Scientist: A methionine in one of the target's helices sits ringed by binder side chains. The target is a bacterial DUF3303 domain-containing protein, and its partner is an 88-residue, three-helix minibinder.

The target sequence is: MLFVVIGKAKAGSSGKERIARRVSWEYPAGMRKVAEYWPLSTEAAVIAVAEADNAASIMRAIVDWDDVFDLTVMPAMMAEQGLELAKQMQAGSST

The starting binder is: SESKADKQLKELLKLMVEYYKAKKSGDDEKVKEVYEKFYDIAADMAKEMYEFAKKEGLLTKKTIKAVEKFFYQYLNGAINFVDNNFLN

Colleague: That methionine is target M59. I'll label target residues as such; all others, and all mutations, belong to the binder. Every structure and outcome here is computed rather than measured, so real binding may differ.

Scientist: What comes of V17I/A66G, in helices 1 and 3?

Colleague: Predicted affinity is lower than for the start. I17 keeps the contact with target Q88 and adds target L85, while G66 gives up a faint touch on target I62. Binder F70 also leaves target I58. Glycine may loosen helix 3, but the two mutations aren't separated.

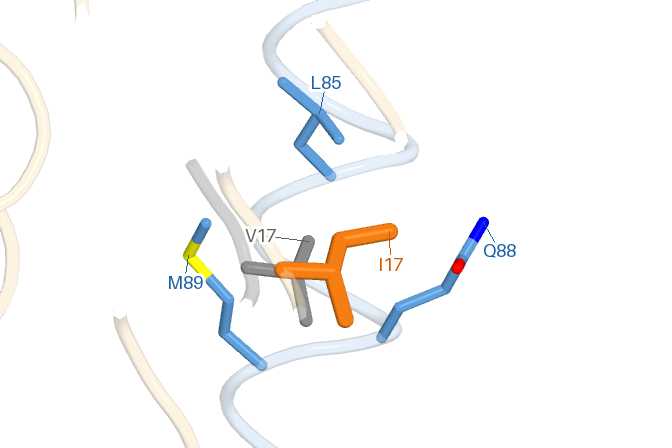
V17I beside target L85, Q88 and M89, with the old side chain gray, the new one orange and target residues blue. In every panel, a dashed line is a polar contact in that particular model; the description keeps to bonds found in a majority of the models.

Scientist: And S3T/M45F, in the opening loop and helix 2?

Colleague: Predicted binding is essentially unchanged. T3 lies against target D53 as serine does. F45 keeps target A55 and trades target M1 for target F3 and I58, while binder E48 loses its hydrogen bonds to the target backbone. Gains and losses may cancel, and the start remains the best design so far.

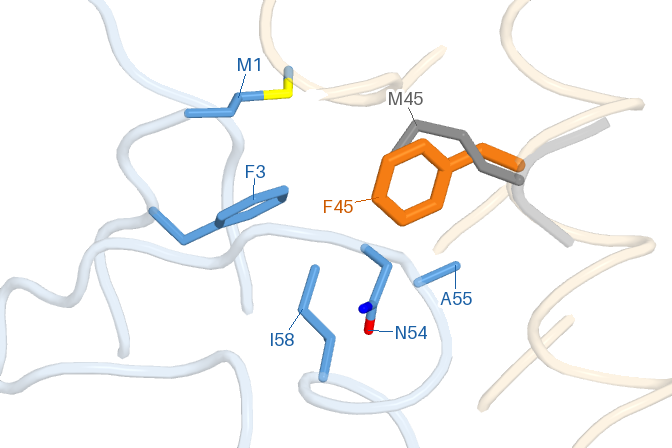
M45F with target M1, F3, N54, A55 and I58.

Scientist: What does K62R do in helix 3?

Colleague: Predicted affinity increases. The lysine sits near target K10, a like charge, whereas arginine rests against target D66 and D67 and forms a salt bridge with the former. Its longer side chain and broad charged tip probably reach this acidic loop more easily. K62R is carried forward.

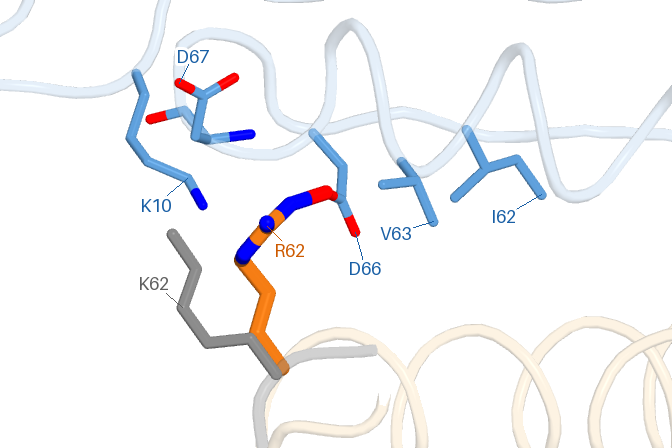
K62R with target K10, I62, V63, D66 and D67.

Scientist: How does F70V/F86Q fare, further along that helix?

Colleague: The modelled interface deteriorates sharply. V70 retains target V73 but no longer reaches target F3 or I58, and Q86 loses the phenylalanine's hold on target A86 and M89. Both mutations remove large nonpolar surfaces from hydrophobic patches, so either could be costly.

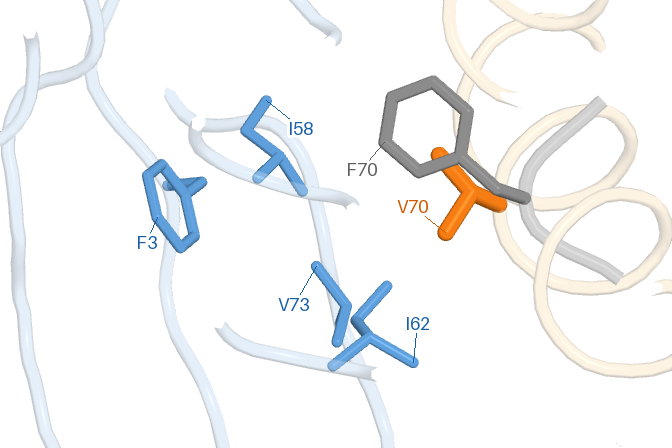
F70V with target F3, I58, I62 and V73.

Scientist: What about A5L/T63M, in helices 1 and 3?

Colleague: Predicted affinity stays about level. L5 leaves target M1 and meets target F3, A52 and N54, keeping its backbone hydrogen bond with target D53. M63 adds target D66 to the threonine's contacts with target M59 and V63. The extra bulk seems tolerated without net benefit, and neither mutation is kept.

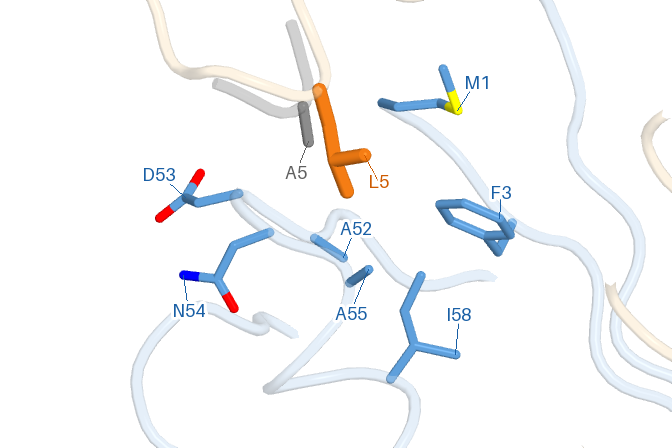
A5L with target M1, F3, A52, D53 and N54.

Scientist: Suppose the candidate is K4N/M45F/A53W, across helices 1 and 2?

Colleague: Predicted binding is greatly reduced. No reliable arrangement of the complex emerges, so there are no new contacts to read. Beforehand, K4 grazes target D53, M45 lies on target M1 and A55, and A53 just reaches target M59. Since M45F is tolerated alongside S3T, crowding by the tryptophan is a plausible but unproven cause.

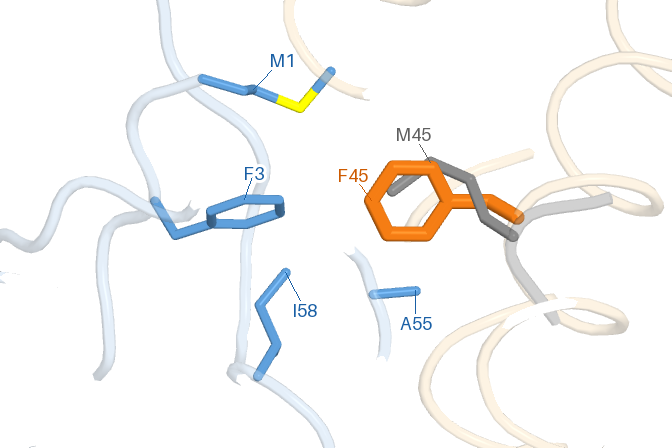
M45F with target M1, F3, A55 and I58.

Scientist: And E48Y/K69H/F70Y, in helices 2 and 3?

Colleague: Predicted affinity is far lower, and again the binder can't be placed with confidence. In the best design so far, E48 and K69 hydrogen-bond to the backbone of target A55 and L71 respectively, and F70 nestles among target F3, I58 and V73. Disturbing those bonds or burying a tyrosine hydroxyl might be responsible.

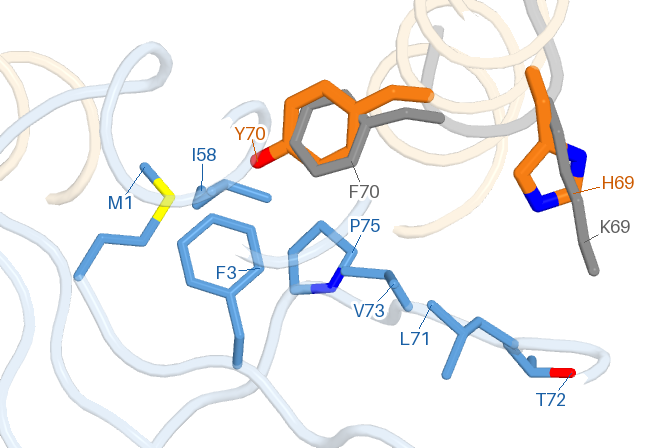
F70Y and K69H with target F3, I58, L71, T72 and V73.

Scientist: What happens with A5Q/M49L/R62H, one in each helix?

Colleague: There is a large decrease in predicted affinity. Q5 adds target N54 and L49 adds target I58, but the shorter, mostly neutral H62 loses the salt bridge to target D66. Binder L9 and M45 also come away from target M1. Those losses probably outweigh the added packing.

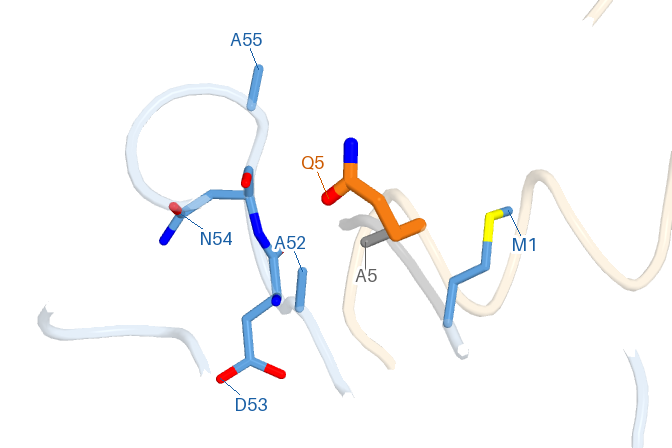
A5Q with target M1, A52, D53, N54 and A55.

Scientist: How about A5S/F86P, near opposite ends of the binder?

Colleague: Predicted binding is reduced. S5 gains hydrogen bonds to the backbone of target M1, A52 and D53, but P86 lets go of target A86 and M89. Binder L87 moves onto target A86 and Q90, apparently without making up the difference. Proline both removes the aromatic ring and tends to disrupt helices, making it the likelier cause.

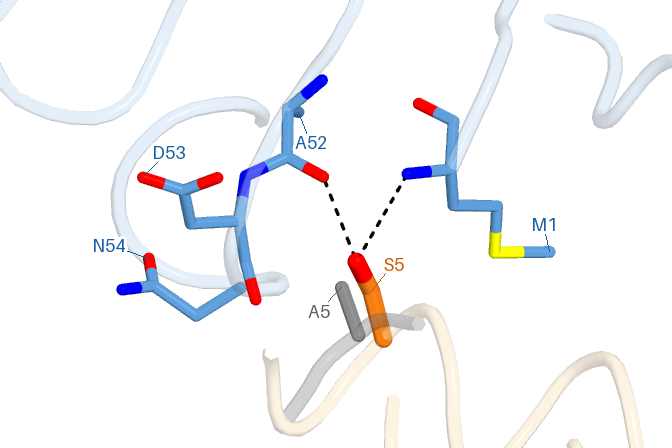
A5S with target M1, A52, D53 and N54.

Scientist: What does T63L do by itself?

Colleague: It leaves predicted affinity about the same. Leucine keeps target M59 and V63 and extends to target D66, just as methionine does here. The position seems to accept a larger nonpolar side chain without needing one. The best design so far still carries only K62R.

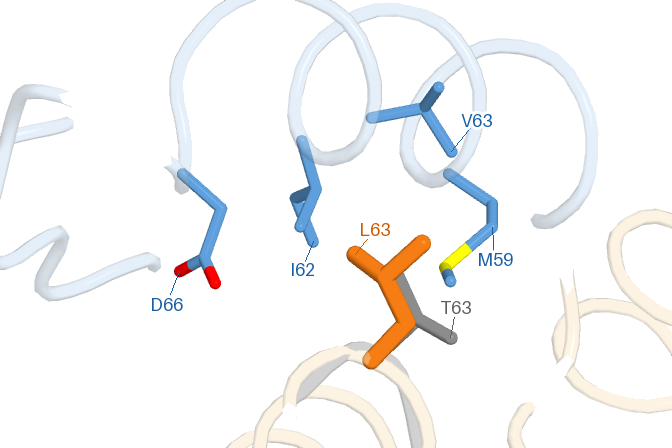
T63L with target M59, I62, V63 and D66.

Scientist: And Y20L/R62M, in helices 1 and 3?

Colleague: The modelled interface deteriorates badly. L20 still meets target M89, but binder L13 loses target Q81 and L85, and V17 loses target Q88. M62 touches target D66 yet has no charge to pair with it. Both the missing salt bridge and looser packing along helix 1 may contribute.

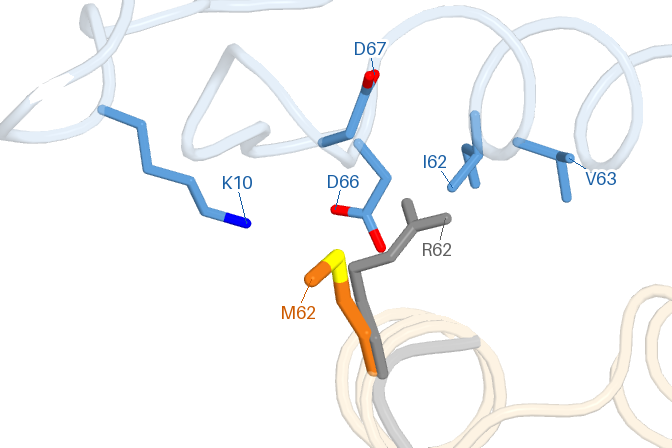
R62M with target K10, I62, V63, D66 and D67.

Scientist: What follows from K21M/M49K, in helices 1 and 2?

Colleague: Predicted affinity is much lower. M21 settles against target M89 and G92, where lysine only brushes the latter. K49 keeps the methionine's partners, target A55 and M59, and adds target I58. That puts a charge in nonpolar surroundings, a likely penalty, though this pair doesn't isolate it.

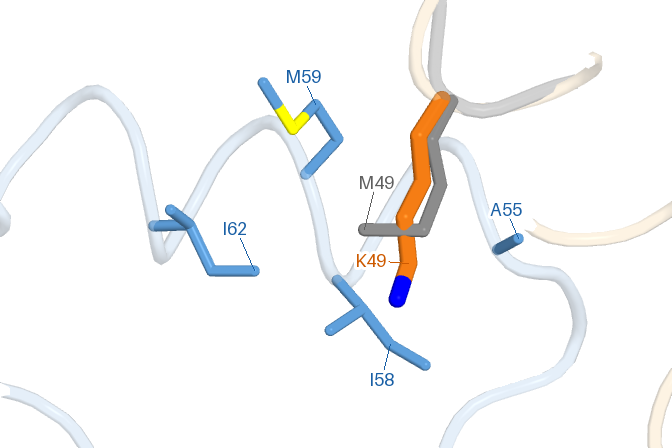
M49K with target A55, I58, M59 and I62.

Scientist: How does L13R/Y74V fare, in helices 1 and 3?

Colleague: Predicted binding is greatly improved. R13 lies along target M77, Q81 and L85 as leucine does, presumably using its hydrocarbon stem. V74 keeps target P75 and releases target M1. Elsewhere, S3 gains a hydrogen bond to the backbone of target D53, A5 reaches target N54, and V17 reaches target M89. Removing the bulky tyrosine may let the binder settle, but the contacts don't fully explain so large a gain or show which mutation matters. Both join the best design so far.

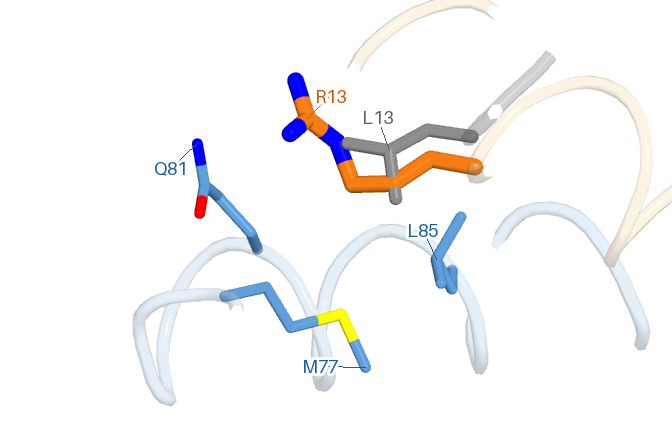
L13R with target M77, Q81 and L85.

Scientist: What about F38M/A53L/T63L, in helices 2 and 3?

Colleague: Predicted affinity is higher. L53 turns a glancing contact with target M59 into steady packing, and L63 covers target M59, V63 and D66, where threonine in this background meets only the methionine. Position 38 makes no lasting target contact either way. Enclosing target M59 more fully may help, although T63L alone is neutral in the earlier background and an indirect effect of F38M is possible. All three are carried forward.

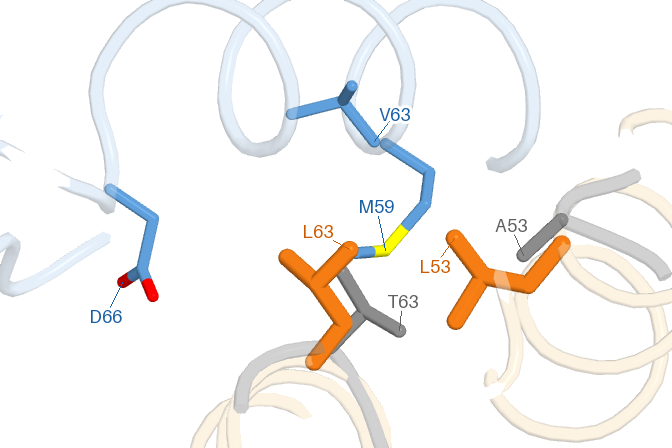
T63L and A53L with target M59, V63 and D66.

Scientist: Suppose the candidate is A5F/R62N/K69Q?

Colleague: Predicted affinity decreases steeply. F5 spreads onto target F3, A52, A55 and I58, but the backbone hydrogen bonds from positions 4 and 5 to target D53 disappear. N62 loses the salt bridge with target D66, and Q69 loses the bond to the backbone of target L71. More nonpolar contact apparently can't replace those polar links.

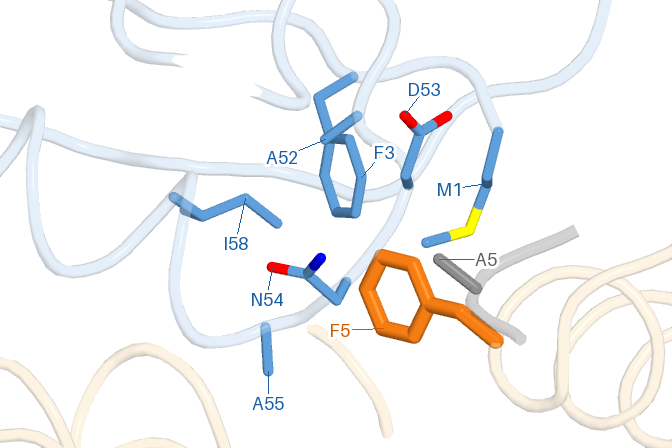
A5F with target M1, F3, A52, D53, N54, A55 and I58.

Scientist: And K21R/E48Y, in helices 1 and 2?

Colleague: The modelled interface deteriorates. R21 exchanges contact with target G92 for target S93 and a hydrogen bond to the backbone of target Q88. Y48 lies across target N54, A55 and A56 but lacks the glutamate's bond to the backbone of target A55. A carboxylate suits the start of a helix like this one, so its loss may matter, as may K4 losing its bond with target D53.

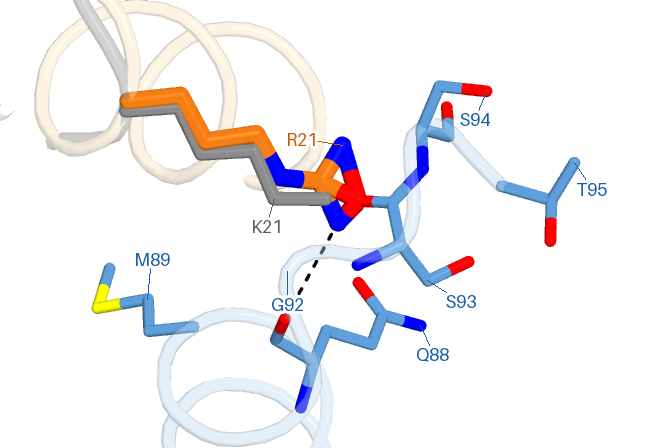
K21R with target Q88, M89, G92 and S93.

Scientist: What does V17W do in helix 1?

Colleague: Predicted binding is much the same. Tryptophan keeps target Q88 and M89 but loses target L85, while binder Y20 gains a hydrogen bond to the backbone of target M89. It looks like an even trade, and valine stays.

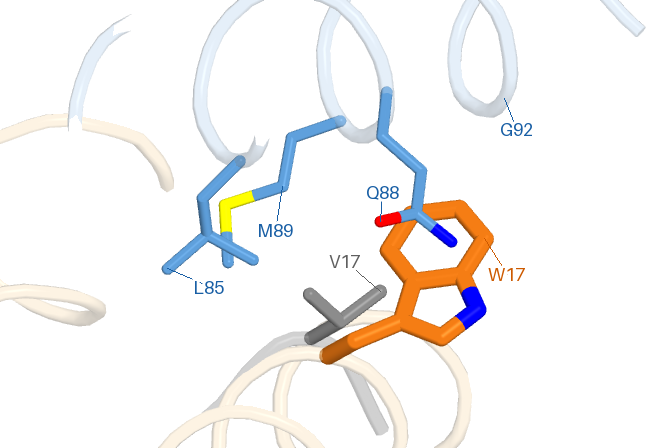
V17W with target L85, Q88, M89 and G92.

Scientist: How about K24R/E48H/K69G, one in each helix?

Colleague: Predicted affinity is lower. R24 skims target S93, where lysine has no stable contact. H48 and G69 lose the hydrogen bonds to the backbone of target A55 and L71, and glycine may also destabilize helix 3. A new bond from Y20 to target S93 seems not to compensate.

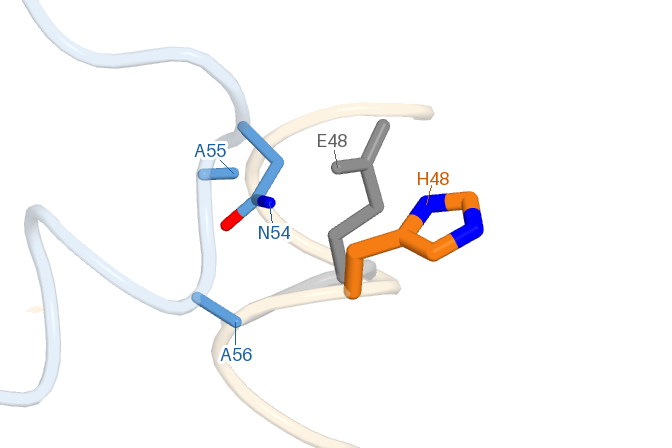
E48H with target N54, A55 and A56.

Scientist: Which design comes out best overall?

Colleague: The one carrying L13R/F38M/A53L/K62R/T63L/Y74V. Its predicted affinity is far higher than the start's, and its interface is modelled with confidence.

Its sequence is: SESKADKQLKELRKLMVEYYKAKKSGDDEKVKEVYEKMYDIAADMAKEMYEFLKKEGLLTKRLIKAVEKFFYQVLNGAINFVDNNFLN

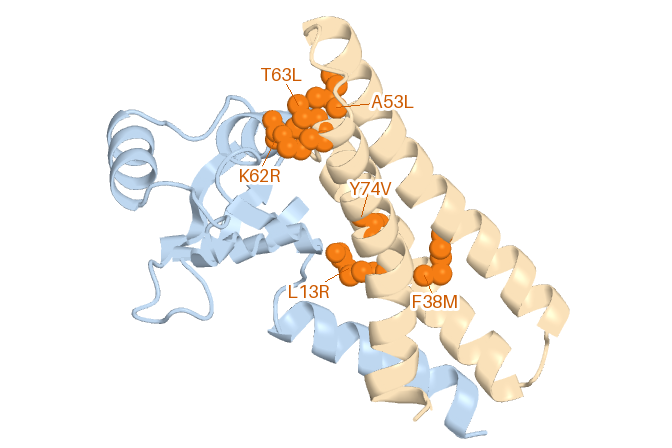
The whole final complex, with the target pale blue, the binder pale orange and side chains that differ from the start as orange spheres.

Scientist: So what does this target want from a binder?

Colleague: The predictions favor a nonpolar enclosure for target M59, supplied by M49, F52, L53, L63 and V67. They also favor phenylalanine at 70, against target I58 and V73, and at 86, against target A86 and M89. R13 by target M77 and the small V74 on target P75 are favored as a pair.

Among polar contacts, the clearest preference is arginine at 62, pairing with target D66. A small A5 preserves the backbone pairing with target D53, although leucine is tolerated. E48 and K69 look worth keeping for their bonds to the target backbone, though one candidate loses the E48 bonds at no net cost.

The predictions argue against a charge at 49, tryptophan at 53, glycine or proline in helix 3, and replacing R62, F70 or F86, though those warnings come from combined mutations. Extra bulk at 17 or 63 alone leaves predicted affinity unchanged, and added contact is generally disfavored when it comes at the expense of the salt bridge or the aromatic packing.